# Nanobody design against a Toprim domain-containing protein

The target is a Toprim domain-containing protein from Candidatus Woesearchaeota.

Target sequence: MSKELEELEDWVSKLRDSEKLIIVEGKKDKIALEKLGIRNIRTLKNPLYKEVEEIAALCKEVVILTDLDKEGKQLYGKIKKDLAKNGVKVDNRFREFLFKNTKLRQIEGICTYLNKI

Starting nanobody, numbered sequentially along the chain: QVQLQESGGGLVQAGGSLRLSCAASGNIFIMGLMGWYRQAPGKERELVASITSDGTTLYADSVKGRFTISRDNAKNTVYLQMNSLKPEDTAVYYCAASRFGPPEEYWGDRLVYFYWGQGTQVTVSS

The two are predicted to dock like this:
């Protein structure tokens, strides 16, 4: 078993056990994380300002797992900024782990990725 | 580090019984989901049975009433008791496991099982 597999499995366990609200781009991302036993997953809906207001009404801290490609990075930055204006802290450690320690770039592919490493 | 090793396969006459075992070794966590898949020649690998760490089970329709899955968490071992065997049960049987406990609707999806054994042959002669 590779070190990467072991570390990514630990990441999954920590994310699941955090019980924080997790924001993903779409339904396929949500399904992929649910297959890992992760709950409390919310998909983004447009318009984003309204979605940010709804999230702020629900909680004070979130994890953002938009995709790690160029578009997903831009979306992450916008949502994080808007959430901060509404008093919601973003725990960025889970997203940063994926970027630094894996080649995963599309969240929806995490189960396939785990099966290959 | 984690390895799954099946045992108990072999040749048996129709109507007979076999008991498969699968031991997980290494510094492992209690697996949230363990199960058995089988693959007959020319066919796709299919779920036979799954069991959670707390003992909830799921069986393929083709084996209900004949096969019983069980596990011993202290030994990190899952078992498949196969009774009333038929020639169509002939296949390579694979042990599979997930560290995580996915919801039941995903237990038939092979992609939620991240650990796999090498397989053990079961041959049922008529």
């Amino acid at each position: 078993m590779s070190k990467e597999l072991e570390e990514l499995e630990d990441w999954v366990s920590k994310l699941r056990d955090s019980e924080k609200l997790i924001i993903v781009e779409g339904k396929k991302d949500k399904i992929a994380l649910e297959k890992l036993g992760i709950r409390n997953i919310r998909t983004l809906k447009n318009p984003l300002y309204k979605e940010v207001e709804e999230i702020a009404a629900l909680c004070k801290e979130v994890v953002i797992l938009t995709d790690l490609d160029k578009e997903g990075k831009q979306l992450y930055g916008k949502i994080k900024k808007d959430l901060a204006k509404n008093g919601v802290k973003v725990d960025n450690r889970f997203r940063e782990f994926l970027f630094k320690n894996t080649k995963l770039r599309q969240i929806e592919g995490i189960c396939t990725y785990l099966n290959k490493i | 580090q984690v390895q799954l090793q099946e045992s108990g396969g072999g040749l048996v006459q129709a109507g007979g019984s076999l008991r498969l075992s699968c031991a997980a070794s290494g510094n492992i966590f209690i697996m949230g989901l363990m199960g058995w898949y089988r693959q007959a020649p020319g066919k796709e690998r299919e779920l036979v049975a799954s069991i959670t760490s707390d003992g909830t089970t799921l069986y393929a329709d083709s084996v209900k009433g004949r096969f019983t899955i069980s596990r011993d968490n202290a030994k990190n071992t899952v078992y498949l008791q196969m009774n009333s065997l038929k020639p169509e049960d002939t296949a390579v049987y694979y042990c599979a496991a997930s560290r995580f406990g996915p919801p039941e609707e995903y237990w038939g999806d092979r992609l939620v099982y991240f650990y796999w054994g090498q397989g053990t042959q079961v041959t049922v002669s008529s």

All structures and binding effects here are computer predictions, not measurements.

Round 1. The binder takes Leu111 to Trp and Tyr115 to Asp, both in CDR3. Leu111 touches target Asn115, while Tyr115 rests against target Met1 and Glu9 and hydrogen-bonds to Glu9. The pair is predicted to impair binding severely. Trp111 keeps the old contacts, but Asp115 makes no steady ones, and binder Arg99 loses its salt bridge to target Asp10. An acid probably suits this acidic patch poorly.

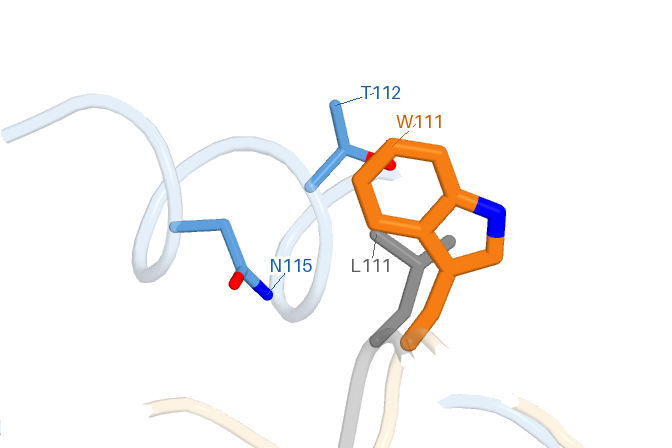
Leu111 to Trp beside target Thr112 and Asn115, with the old side chain gray, the new one orange and target residues blue. Each close-up shows one of several predicted models, with close polar atoms joined by dashes; a bond that most other predictions lack is treated as absent in the text.

Round 2. Leu111 to Thr accompanies Tyr115 to Asp, at the same contacts with target Asn115, Met1 and Glu9. Predicted affinity is down from the starting design. The binder shifts: Thr111 hydrogen-bonds to target Lys35, and its Glu105 approaches the like-charged target Glu34. Asp115 again sits idle and is the common suspect, although Thr111 does less harm alongside it than Trp111.

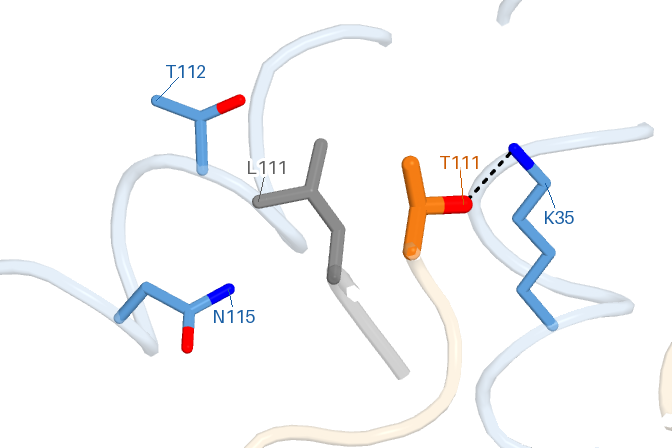
Leu111 to Thr, with target Lys35, Thr112 and Asn115.

Round 3. Pro102 to Ile and Asp109 to Tyr replace CDR3 residues that meet target Lys35, by packing and by a salt bridge respectively. Applied to this binder, they are predicted to be highly detrimental. No reliable bound arrangement emerges. Losing either the rigid proline or the charge pairing could be responsible.

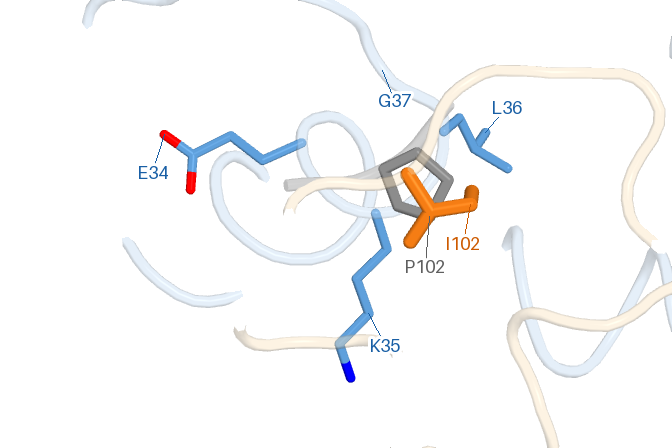
Pro102 to Ile laid onto the earlier design's pose, with target Glu34, Lys35, Leu36 and Gly37.

Round 4. CDR3 receives Phe100 to Leu and Glu104 to Pro. Phe100 lies against target Glu9, Val12 and Leu36, while Glu104 has no lasting contact. As a result of these replacements, predicted affinity increases, and both carry forward. Leu100 keeps the same partners, and binder Pro103 now meets target Glu34 and Lys35, although binder Pro102, Tyr106 and Phe114 give up some interactions. Pro104 may stiffen the loop or remove an unhelpful charge, but the two effects cannot be separated from that of Leu100.

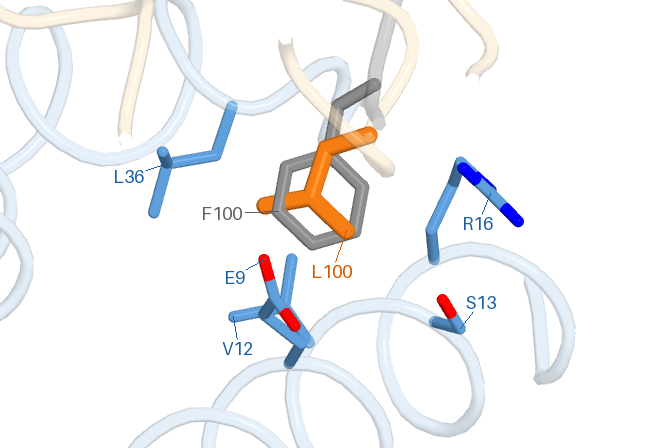
Phe100 to Leu, with target Glu9, Val12, Ser13, Arg16 and Leu36.

Round 5. The replacements are Ile30 to Thr in CDR1 and Gly101 to Gln in CDR3. Ile30 has no steady partner, and Gly101 only grazes target Arg16, Leu36 and Gly37. With both made, recognition of the target is expected to improve, and this becomes the best design so far. The contacts are essentially unchanged and do not explain the gain.

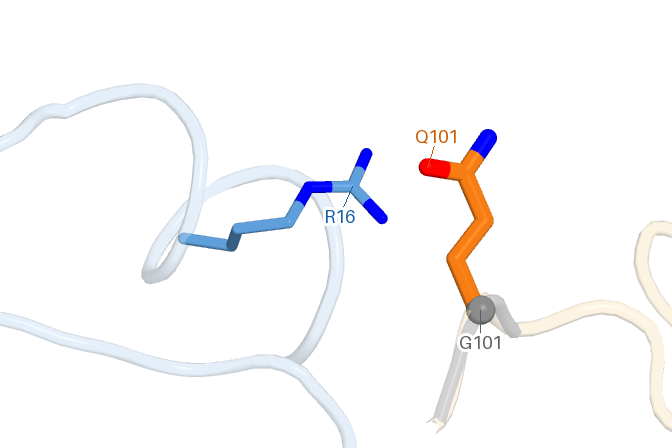
Gly101 to Gln, with target Arg16.

Round 6. Phe114 to Met and Tyr115 to Met replace neighboring CDR3 rings. Phe114 touches target Leu36, Leu114 and Asn115, while Tyr115 now lies against target Leu5 and hydrogen-bonds to Glu9. The prediction flags a large affinity loss. The binder cannot be placed with confidence. Flexible methionines may fit less snugly, and neither supplies the tyrosine's hydroxyl.

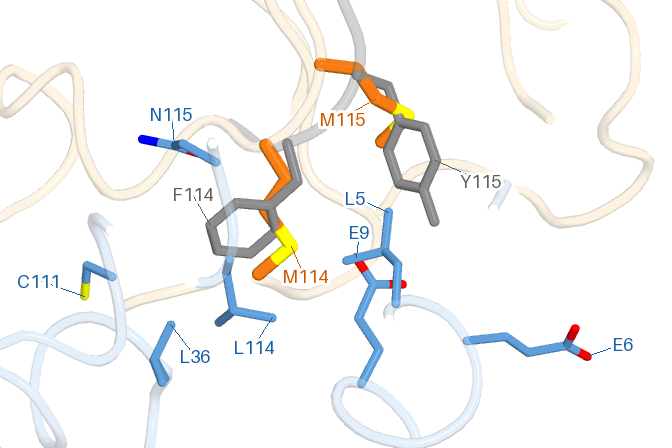
Phe114 to Met and Tyr115 to Met, with target residues including Leu5, Glu9, Leu36, Leu114 and Asn115.

Round 7. CDR3 takes Leu100 to Phe, Gln101 to Pro and Pro102 to Val. Leu100 contacts target Glu9, Val12 and Leu36, and the other two skim the surface around target Gly37. The set is predicted to impair binding greatly. Phe100 keeps those partners, and Pro101 gains contact with target Arg16 and a backbone hydrogen bond to Gly37. However, binder Arg99 loses its bridge to target Asp10, and binder Tyr115 its hydrogen bond to target Glu9. Moving the proline may reshape the loop at their expense.

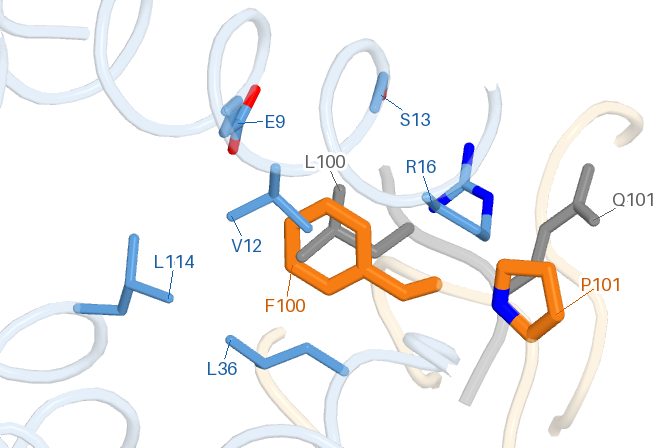
Leu100 to Phe and Gln101 to Pro, with target residues including Glu9, Val12, Arg16 and Leu36.

Round 8. Tyr113 to Phe and Phe114 to Tyr move a hydroxyl along CDR3. Tyr113 brushes target Asn115, and Phe114 sits against target Leu36, Leu114 and Asn115. Computed affinity is sharply down. Phe113 makes a backbone hydrogen bond to target Asn115, while Tyr114 leaves target Leu36 for Leu5 and a hydrogen bond to Glu9. The new bonds may not repay the cost of putting a polar group in a largely hydrophobic site.

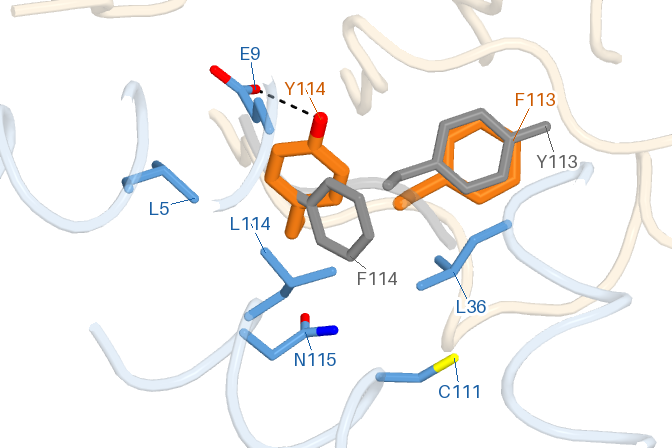
Phe114 to Tyr and Tyr113 to Phe, with target residues including Leu5, Glu9, Leu36, Leu114 and Asn115.

Round 9. The CDR3 replacements are Gln101 to Val, Tyr106 to Asp and Tyr115 to Lys. Gln101 makes only glancing contact, Tyr106 covers target Ile31, Glu34 and Lys35, and Tyr115 meets target Leu5 and Glu9. Applied together, they are predicted to be very detrimental to binding. No dependable complex is found. Losing both rings and placing an acid near target Glu34 are plausible causes.

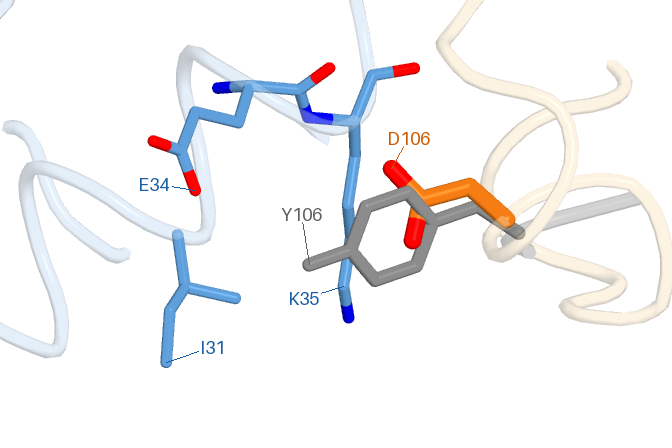
Tyr106 to Asp laid onto the earlier design's pose, with target Ile31, Glu34 and Lys35.

Round 10. Leu100 to Phe comes with Glu105 to Leu in CDR3. Leu100 touches target Glu9, Val12 and Leu36, and Glu105 has no steady partner. With these replacements, predicted affinity roughly holds, and neither is kept. Phe100 occupies the same patch, Leu105 stays free, and the interactions lost in round 4 return. The patch seems to accept either hydrophobic residue.

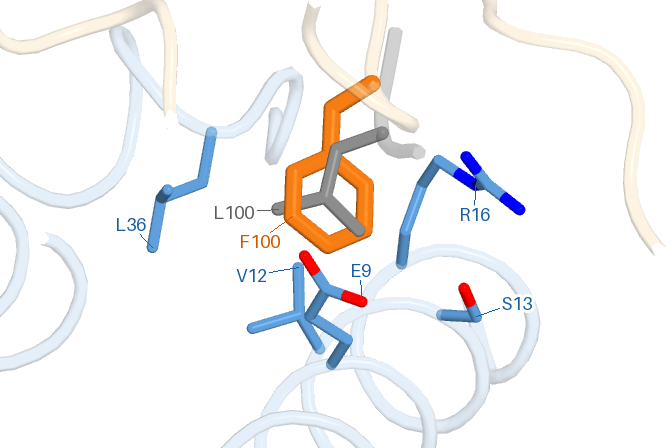
Leu100 to Phe, with target Glu9, Val12, Ser13, Arg16 and Leu36.

Round 11. CDR3 takes Pro102 to Leu and Phe114 to Leu. Pro102 lightly touches target Lys35, Leu36 and Gly37, and Phe114 contacts target Leu36, Leu114 and Asn115. The pair is flagged for a large predicted affinity loss. There is no trustworthy pose to inspect. As in rounds 3 and 7, Pro102 is gone, suggesting that it supports the loop's shape.

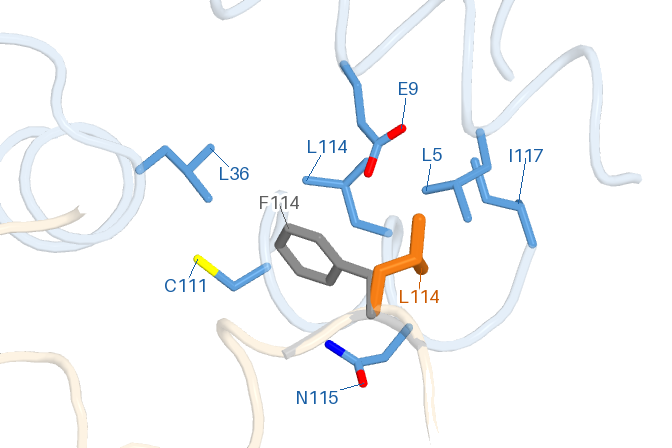
Phe114 to Leu laid onto the earlier design's pose, with target residues including Glu9, Leu36, Leu114 and Asn115.

Round 12. Ile28 to Asn in CDR1 joins Leu100 to Phe and Phe114 to Leu. Ile28 has no lasting contact, Leu100 meets target Glu9, Val12 and Leu36, and Phe114 meets target Leu36, Leu114 and Asn115. The set is predicted to improve binding, and all three carry forward. Asn28 stays free, Phe100 keeps the same partners, and binder Leu114 touches target Glu9 and Leu114. Binder Pro102 regains target Lys35, and binder Tyr106 its hydrogen bond to target Glu34. Both also returned in round 10 without benefit, so the source of the gain is unclear. Tolerance of leucine at binder position 114 does point to Pro102 as the likelier issue in round 11.

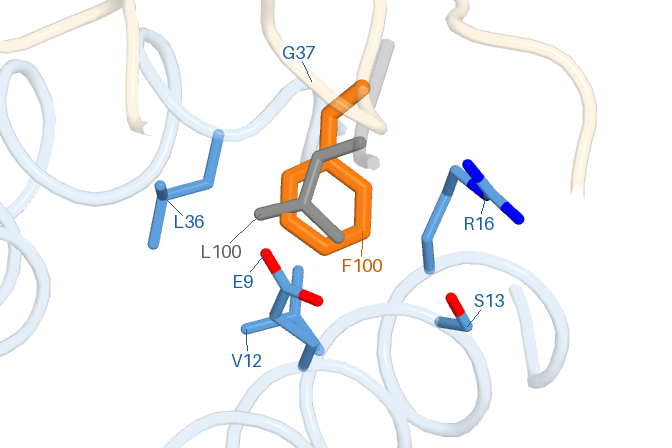
Leu100 to Phe, with target Glu9, Val12, Ser13, Arg16, Leu36 and Gly37.

Round 13. The CDR3 replacements are Arg99 to Leu and Tyr106 to Ile. Arg99 forms salt bridges with target Glu9 and Asp10, while Tyr106 lies across target Ile31, Glu34 and Lys35. Relative to the best design so far, the pair is predicted to weaken binding greatly. No convincing pose remains, plausibly because aliphatic side chains replace neither the charge nor the broad ring.

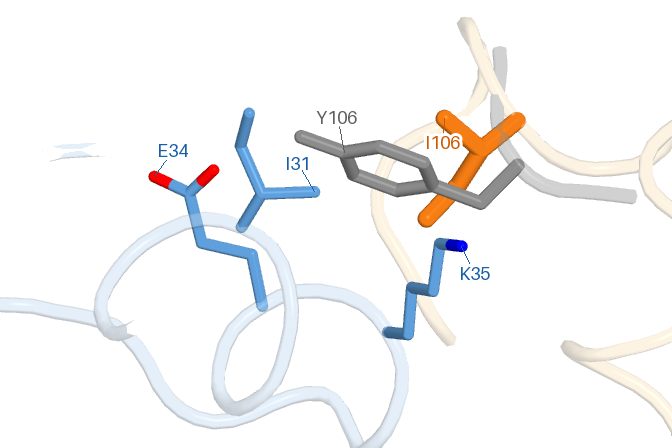
Tyr106 to Ile, with target Ile31, Glu34 and Lys35.

Round 14. Gln101 to Thr accompanies Pro102 to Leu in CDR3. Gln101 grazes target Gly37, and Pro102 rests on target Lys35. Modelled affinity is far down. The binder's placement is uncertain, which again fits a structural role for Pro102, although Thr101 may contribute.

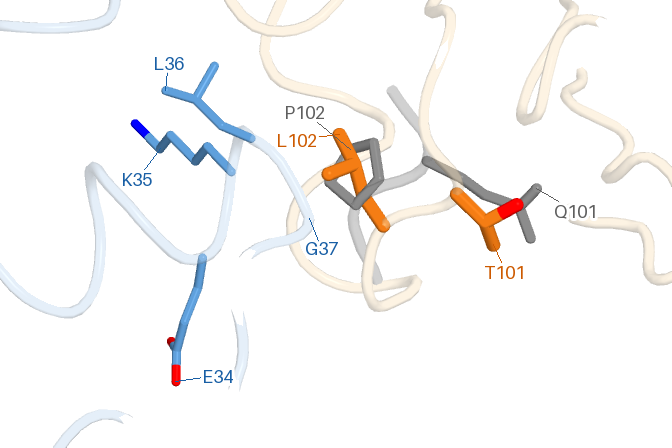
Pro102 to Leu and Gln101 to Thr, with target Glu34, Lys35, Leu36 and Gly37.

Round 15. Arg99 to Val and Tyr106 to Phe replace the residues that bridge to target Glu9 and Asp10 and hydrogen-bond to target Glu34. Applied to this binder, they are predicted to be detrimental. Val99 still touches target Glu9, and Phe106 still covers target Ile31, Glu34 and Lys35, but those polar bonds are gone. The retained ring may explain why the loss is smaller than in round 13.

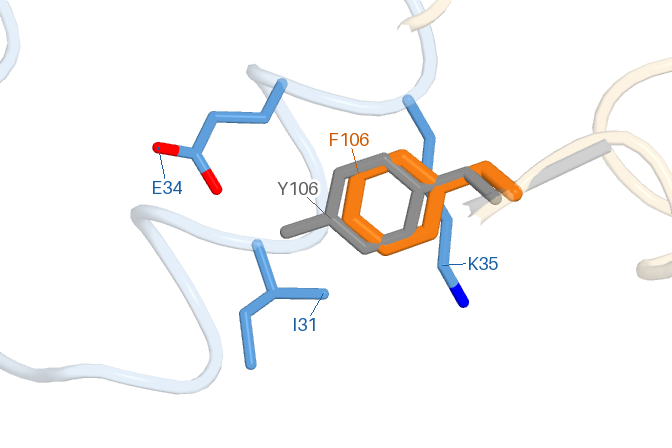
Tyr106 to Phe, with target Ile31, Glu34 and Lys35.

The best design overall comes from round 12, with a confidently modelled interface and far better predicted binding than the start. It carries Ile28 to Asn, Ile30 to Thr, Gly101 to Gln, Glu104 to Pro and Phe114 to Leu, with position 100 back at Phe.

Final sequence: QVQLQESGGGLVQAGGSLRLSCAASGNNFTMGLMGWYRQAPGKERELVASITSDGTTLYADSVKGRFTISRDNAKNTVYLQMNSLKPEDTAVYYCAASRFQPPPEYWGDRLVYLYWGQGTQVTVSS

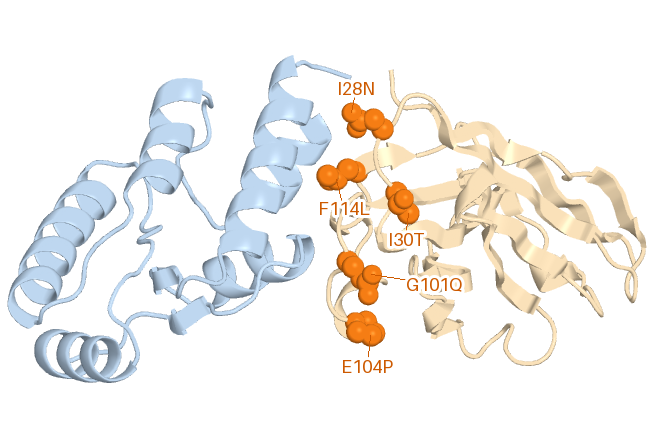
The whole final complex, with the target pale blue, the binder pale orange and side chains that differ from the start as orange spheres.

The predictions favor an interface carried by CDR3. On the target's acidic patch, they favor a positive Arg99 against target Glu9 and Asp10, and Tyr115 with its ring and hydroxyl against target Glu9. Around target Glu34 and Lys35, they favor the binder's aromatic Tyr106, rigid Pro102 and acidic Asp109. Binder positions 100 and 114 suit hydrophobic Phe or Leu, and binder Leu111 remains against target Asn115. Asn28, Thr30, Gln101 and Pro104 in the binder accompany predicted gains despite little or no contact.

The predictions disfavor designs that remove the binder's Pro102 or Arg99, put acids at its positions 106 or 115, or add a hydroxyl at 114. Every round combines replacements, so these preferences for single positions remain inferences.